# Fitting a nanobody to the charged surface of a DUF433 protein

A surface that mixes charged and oily side chains poses an awkward chemical problem. A binder must cover the hydrocarbon without stripping water from charges it cannot pair. This site, on a DUF433 domain-containing protein from candidate division MSBL1, set acidic residues among leucines, with arginines nearby.

The target sequence, possibly one domain of the protein: MSEVKGKGSKIVKNEEVLGGKPRIEGTRIGVVDIVELYSELDYHPERIATELDLRIEQVFSALQYFYEHPNEIREEMKKRRNCSKNG

The starting nanobody: QVQLVESGGGLVQAGGSLTLSCVASGRTDEIRSMGWFRQAPGKEREFVAAISIFGRNTNYADSVKGRFTISRDDAKNTVYLQMNSLKPEETAVYYCAAGFYLYVPRSSESYHYWGQGTQVTVSS

A model of the two together, with the target as the first chain:
């Protein structure tokens, strides 16, 4: 994992990180985090990259994952809202 | 589950300074923002300051901007609120809050976990 940090823009899943939710390799930034900024708040991808200290290709990789797996990410967003209300 | 524990409250004279700390424990890897609210007797809970756990986004209530500074220590899952030039009207219970949103909201409904609160009393 760590030995490919400088080259990683891939989306990965590991049960030990974010409960296995899809994330940008080498970070704790999940695809859902990018999608909320992009789709809910209408942030431009370059703004997302700047605010999160990411490379632009990492942001586009997360968005690509969302467009390939939209129902997975939408379900995560729904669970996040429900989980927060229940504590 | 996430637990938030505040510390650093106490009694201070007007014009004085105080630093609050909030330590997050449990399932903290999904937390995206942490911040502080306060509630004085007979008043509604109000936003004070919050910070993104990633990046540099901060948000401050207008009444504290320039006097309060929020910061974080990611290795300790801890946020700090440095309060300078304290005023008697800032006497309140200060609550730590944590949430899932990176954009650092001001609304209490956008924060998902809460601490027990720490009393800050500013005397004349």
């Amino acid at each position: 994992m760590s030995e490919v940090k400088g080259k990683g823009s891939k989306i990965v899943k590991n049960e030990e990180v974010l409960g296995g939710k899809p994330r940008i390799e080498g970070t704790r930034i999940g695809v859902v985090d990018i999608v909320e900024l992009y789709s809910e708040l209408d942030y431009h991808p370059e703004r997302i990259a700047t605010e999160l200290d990411l490379r632009i290709e990492q942001v586009f990789s997360a968005l690509q994952y969302f467009y390939e797996h939209p129902n997975e990410i939408r379900e995560e967003m729904k669970k996040r809202r429900n989980c927060s209300k229940n504590g | 589950q996430v637990q938030l524990v505040e510390s650093g409250g106490g009694l201070v004279q007007a014009g004085g300074s105080l630093t609050l700390s909030c330590v997050a424990s449990g399932r903290t890897d999904e937390i995206r923002s942490m911040g502080w609210f306060r509630q004085a007797p007979g008043k509604e809970r109000e936003f004070v300051a919050a910070i993104s756990i990633f990046g540099r986004n901060t948000n401050y209530a207008d009444s504290v901007k320039g006097r309060f500074t929020i910061s974080r220590d990611d290795a300790k899952n801890t946020v700090y609120l440095q309060m300078n030039s304290l005023k008697p009207e800032e006497t309140a219970v200060y609550y730590c809050a944590a949430g899932f949103y990176l954009y650092v909201p001001r609304s209490s409904e956008s924060y998902h976990y809460w601490g027990q609160g720490t009393q800050v009393t500013v005397s004349s």

All structures and binding effects described here were computed, and none was measured in a laboratory. Residues are numbered sequentially along each chain, without an antibody numbering scheme.

At the start, the nanobody's CDR1 loop met target L18, K21, R28 and D33. CDR2 touched R28, I29 and E51, while CDR3 lay against D33, E36, L41, L52, R80 and S84. Each mutant was made from, and compared with, the current lead, initially this starting design. Replacements always refer to the binder.

## R32L and N57I

R32L with N57I was predicted to impair binding severely. In CDR1, R32 had formed a salt bridge with target D33 and a hydrogen bond to the R28 backbone, despite the nearby positive charges of R28 and R80. In CDR2, N57 had hydrogen-bonded to target E51. Hydrocarbon side chains can supply none of these bonds, which may explain why the mutant had no reliable modelled placement.

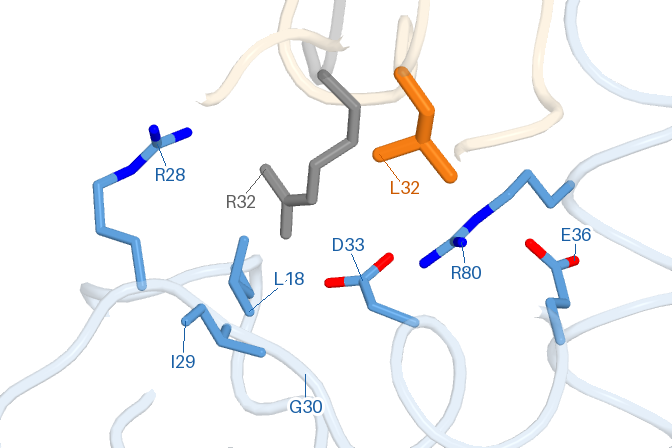
R32L near target R28, D33 and R80; close-ups show the old side chain in gray, the new in orange and target residues in blue. The close-ups each come from a single predicted structure, whose polar contacts are dashed; some don't hold up in repeat predictions, and the text doesn't count them.

## R32V and N57R

The R32V and N57R mutant also ranked far worse. Its position on the target was uncertain. Arginine at 57 could in principle have paired with target E51, but any such benefit apparently failed to offset leaving target D33 without its partner.

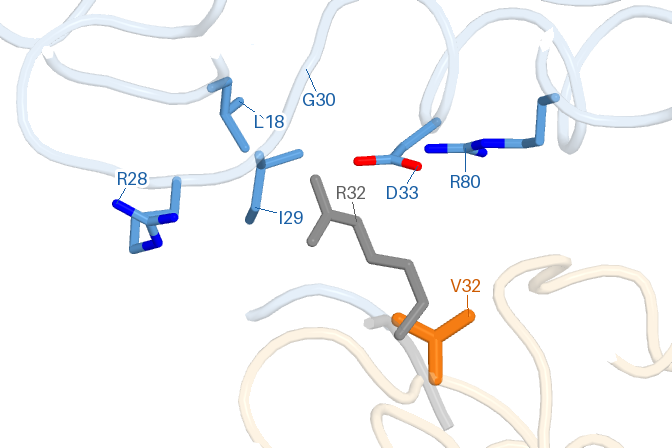
R32V beside target R28, D33 and R80.

## R32H and F54L

Combining R32H with F54L gave weaker predicted binding, again without a dependable model of the complex. Histidine is polar, but shorter than arginine and mostly uncharged, so it probably substituted poorly opposite target D33. The effect of removing the F54 ring, which had rested on target R28 and I29, could not be separated out.

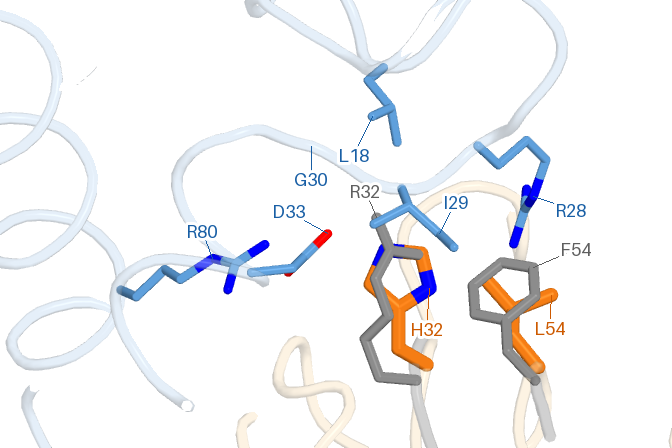
R32H and F54L around target R28, I29 and D33.

## D29A and F100P

D29A and F100P left predicted binding about unchanged, and the lead stayed. A29 only grazed target L18, giving up the hydrogen bonds of D29 to L18 and R28. In CDR3, proline preserved both the packing and the backbone hydrogen bond of F100 with target R80, suggesting that a large ring was dispensable there. Binder N57 switched from E51 to Y43, and Y103 gained packing on E36 and E40, perhaps offsetting the losses.

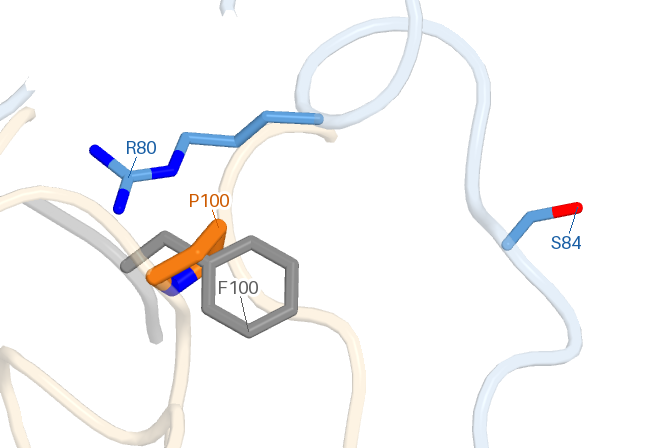
F100P next to target R80 and S84.

## R32H and F100Y

Pairing R32H with F100Y ranked worse. No trustworthy placement emerged, so the fit of tyrosine's added hydroxyl near target R80 was unknown. The missing arginine opposite target D33 was again a likely cause.

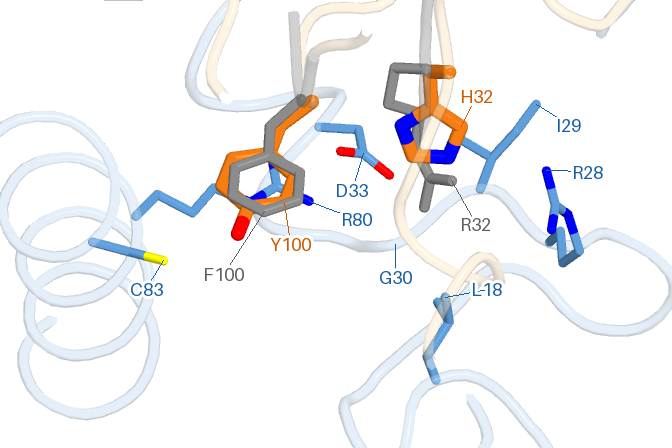
R32H and F100Y near target D33, R80 and C83.

## R32L and F100Y

With R32L and F100Y, the nanobody was predicted to bind far more weakly. Its placement was likewise unresolved. It differed from the preceding mutant only at position 32, where leucine fared worse than histidine, suggesting that a polar group suited the surroundings of target D33 better than hydrocarbon.

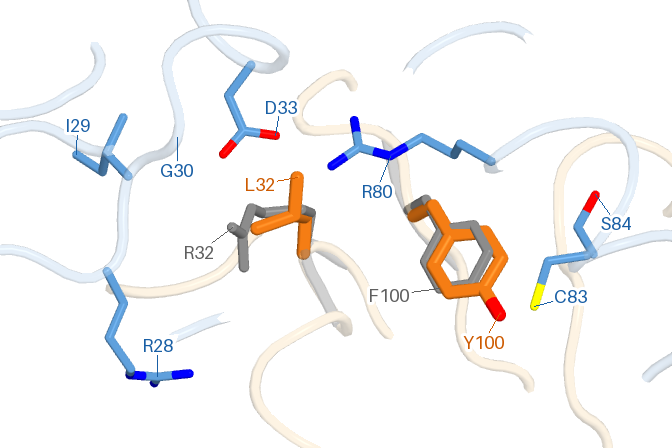
R32L and F100Y, laid onto the earlier design's pose, near target D33 and R80.

## F54L and L102V

F54L together with L102V was predicted to improve binding. Leucine at 54 kept the packing on target R28 and I29. Valine at 102 retained D33 and L52 and added L37, which binder Y103 now also touched. The smaller side chains may have let the loops settle closer to this hydrophobic patch, though neither could be credited alone. The mutant became the current lead.

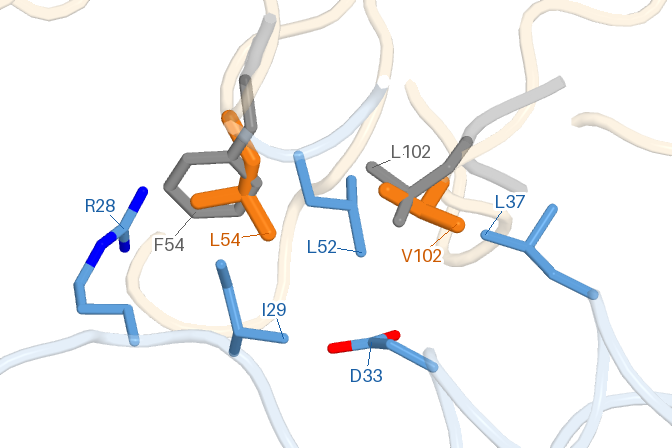
L102V and F54L against target R28, I29, L37 and L52.

## N57T and F100L

The N57T and F100L mutant ranked better. Threonine kept a side-chain hydrogen bond to target E51 and added one through its backbone, as did neighbouring binder R56. L100 reproduced the phenylalanine's contacts with target R80 and C83, while binder Y103 left L37. Closer bonding around E51 was a plausible source of the gain, and both replacements were carried forward.

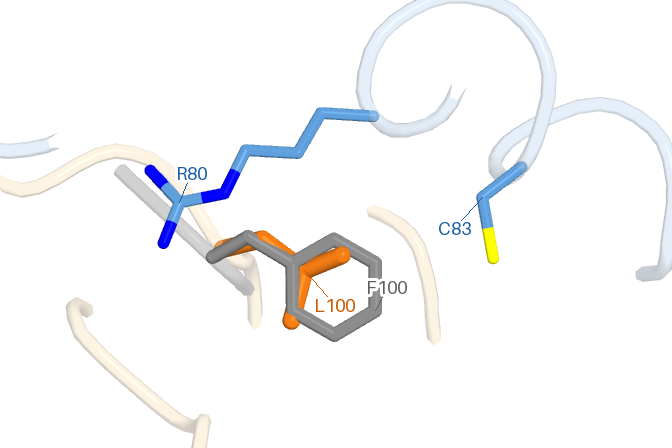
F100L beside target R80 and C83.

## T57N and P105R

T57N with P105R was predicted to bind much more tightly. The restored asparagine bonded to target E51 just as threonine had. In CDR3, P105 had made no lasting contact, whereas arginine formed salt bridges with target E36 and E40. The backbones of binder V102 and Y103 also gained hydrogen bonds to E36.

These acids lie about a helical turn apart, within reach of one long, positive side chain. That pairing probably drove the improvement, although it was not tested alone. This mutant became the current lead.

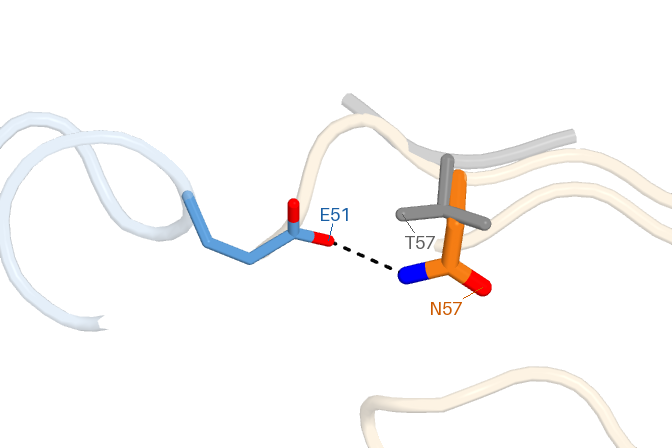
T57N facing target E51.

## I31Y and L100Y

Introducing I31Y and L100Y greatly impaired predicted binding. I31 had brushed target R28, but tyrosine found no stable partner. Y100 packed on target R80 and C83 yet lost the backbone hydrogen bond to R80. Binder R56 and N57 also lost their backbone bonds to E51, and L54 left I29, so the larger residues may have shifted the whole fit.

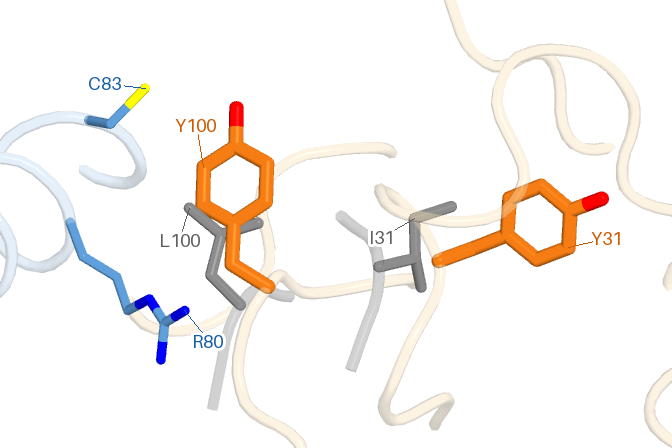
L100Y and I31Y, with target R80 and C83.

## G55S and V102G

G55S plus V102G ranked far worse. Serine packed on target E51, which glycine had only skimmed, but binder R56 lost its hydrogen bonds to T50 and E51. G102 gave up valine's packing on target D33 and L37 and its backbone bond to E36. Removing that side chain probably left a gap and loosened the loop.

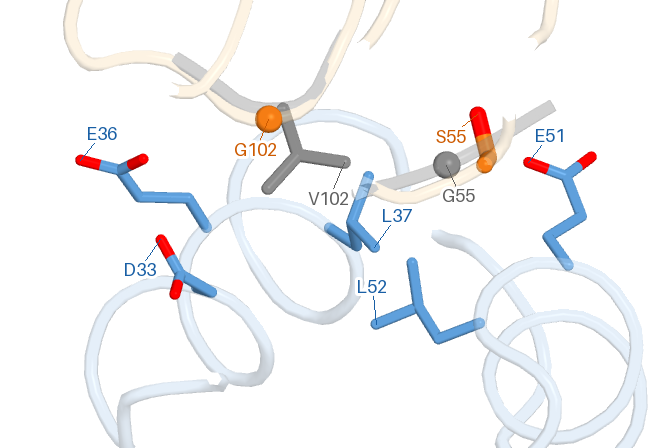
V102G and G55S near target D33, E36, L37 and E51.

## N57H and V102A

Predicted binding was also far weaker with N57H and V102A. Histidine still hydrogen-bonded to target E51, but the backbone bond at 57 disappeared, along with the contacts of binder R56 to T50 and E51. Alanine touched only target D33, losing L37 and the E36 bond. A methyl group seemed too small for the space valine had filled.

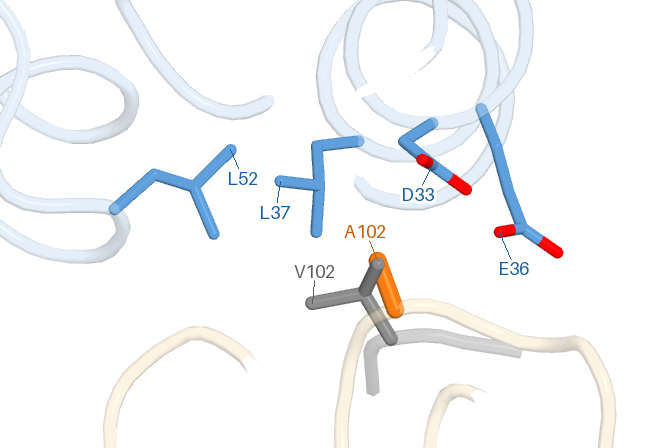
V102A near target D33, E36 and L37.

## Y103R and R105N

Y103R and R105N were together predicted to impair binding. R103 preserved tyrosine's backbone bond to target E36 and packing on L41, and added a salt bridge to E40. N105, however, lost touch with the target, and binder N57 lost its backbone bond to E51. The relocated charge apparently could not replace an arginine that engaged both E36 and E40.

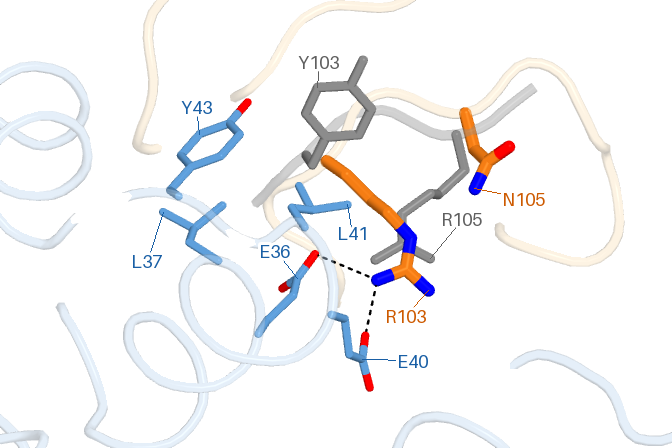
Y103R and R105N near target E36, E40 and L41.

## D29Y and G55R

The mutant carrying D29Y and G55R ranked far worse. Y29 lay on target L18 and G19 without aspartate's hydrogen bonds to L18 and R28. R55 packed on target L52 and D53 but formed no salt bridge, while binder R56 and N57 lost their backbone bonds to E51. The added bulk seemed to buy packing at the expense of hydrogen bonding.

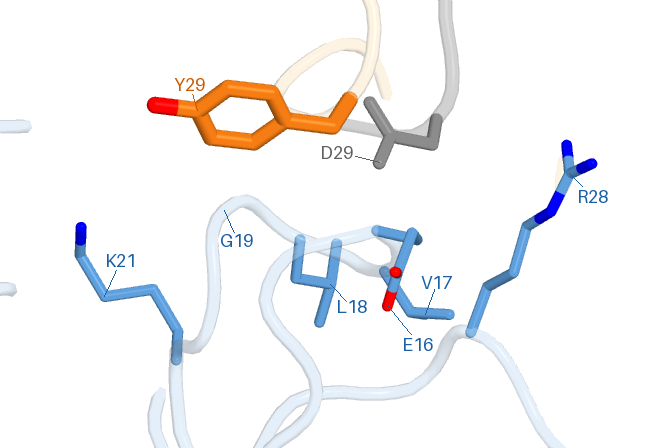
D29Y beside target L18, G19 and R28.

## I53V and Y103T

With I53V and Y103T, predicted binding fell sharply. Valine grazed target R28 as isoleucine had. Threonine kept tyrosine's contacts with target E36 and L41 and added a side-chain hydrogen bond to E36. These local changes did not explain the outcome, though binder R56 lost its hold on T50 and E51.

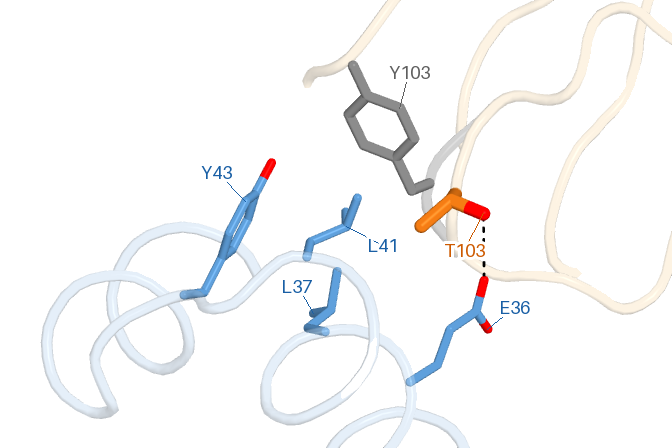
Y103T against target E36 and L41.

## L54I and G55L

L54I combined with G55L ranked worse. Residue 54 moved from target I29 to L52, and L55 packed on E51 and L52, but binder R56 again lost T50 and E51. Glycine permits backbone shapes that other residues disfavor, and one of these may have held R56 in place.

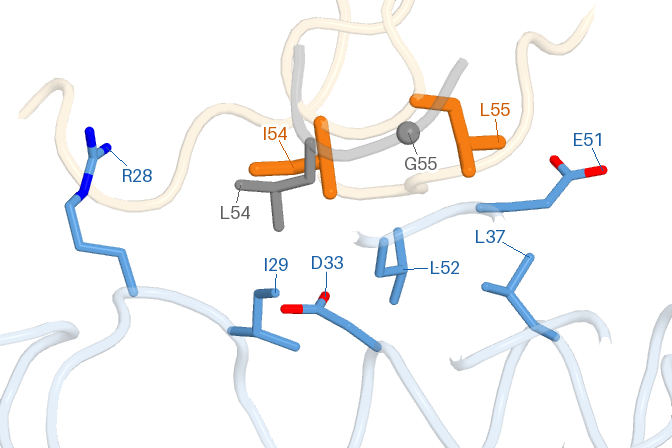
L54I and G55L among target I29, E51 and L52.

## G55H and R56Y

The G55H and R56Y mutant was predicted to bind more weakly. H55 gained packing and a backbone-to-backbone hydrogen bond with target E51. Tyrosine kept none of arginine's contacts with T50 and E51, however, and binder N57 also let go of E51. The new contacts probably fell short of replacing that network.

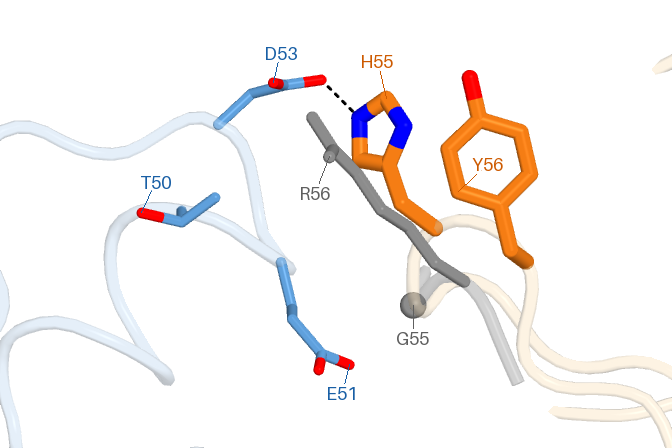
G55H and R56Y near target T50, E51 and D53, with the old binder laid onto the new pose.

## Y101W and V102P

Y101W with V102P ranked far worse. Tryptophan extended tyrosine's packing on target E36 and R80 to R81. Proline still covered target D33 and L37 but lost the backbone hydrogen bond to E36, presumably because it has no amide hydrogen to donate. Binder R56 also lost T50 and E51.

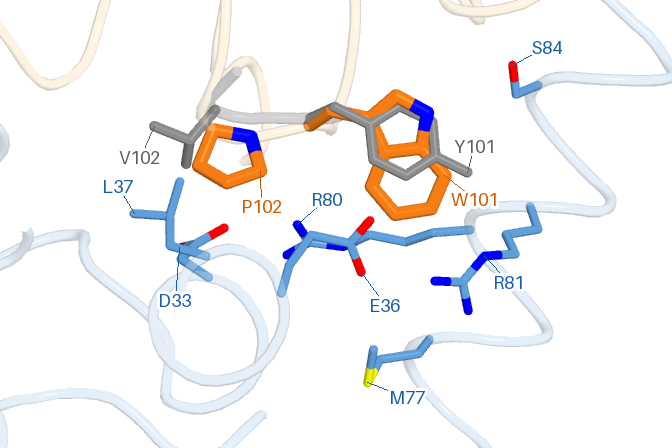
Y101W and V102P near target E36, L37, R80 and R81.

## D29Y and E30D

D29Y and E30D were predicted to weaken binding greatly. Y29 packed on target V17 and L18 and kept its backbone bond to R28, but lost the bond to L18. D30 formed a salt bridge with target K21, which E30 had only brushed in the current lead. These mixed changes did not clearly explain the decline, which again came with the loss of binder R56's contacts.

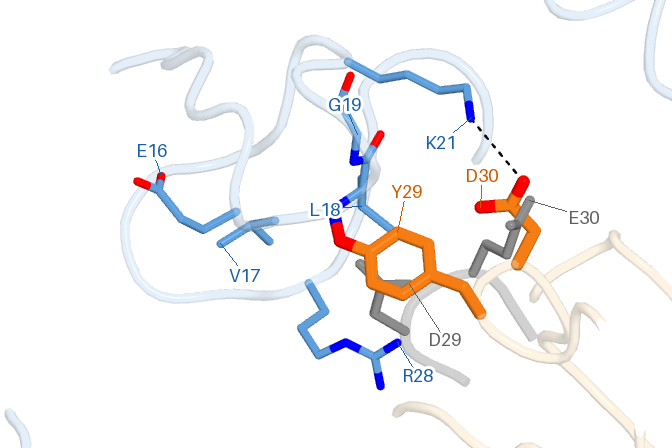
D29Y and E30D near target V17, L18, K21 and R28.

## What the target asked of a binder

The best design carried F54L, F100L, L102V and P105R. It ranked far better than the start, and its interface was modelled with confidence.

Its sequence: QVQLVESGGGLVQAGGSLTLSCVASGRTDEIRSMGWFRQAPGKEREFVAAISILGRNTNYADSVKGRFTISRDDAKNTVYLQMNSLKPEETAVYYCAAGLYVYVRRSSESYHYWGQGTQVTVSS

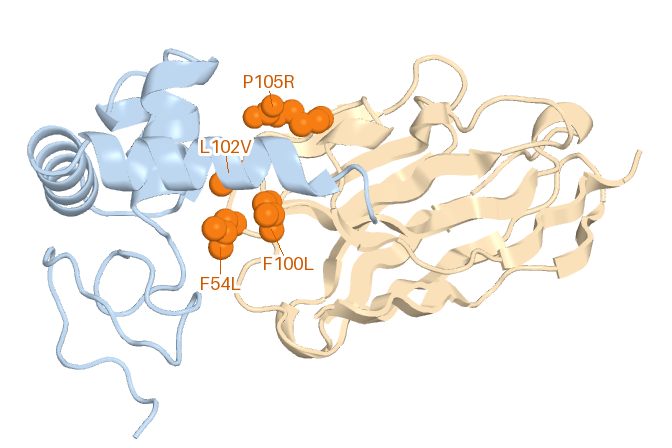
The final complex, with the target in pale blue, the binder in pale orange and side chains that differ from the start as orange spheres.

Although replacements were made in pairs, the predictions favored a consistent chemistry. Arginine at binder position 32 matched target D33, and arginine at 105 matched E36 and E40. Binder R56 and a small polar residue at 57, asparagine or threonine, held target T50 and E51, with glycine retained at 55. Binder D29 hydrogen-bonded to the L18 backbone, though it seemed less critical.

Among the packing positions, the predictions favored moderate size: leucine at 54 against target I29, leucine at 100 against R80, and valine at 102 against D33 and L37. Tyrosines at 101 and 103 covered target E36, R80 and L41.

They disfavored removing the arginines, replacing G55, putting tyrosine at 29 or 100, and using glycine, alanine or proline at 102. Extra packing was generally a poor trade when it came with the loss of hydrogen bonds to target E36, T50, E51 or R80.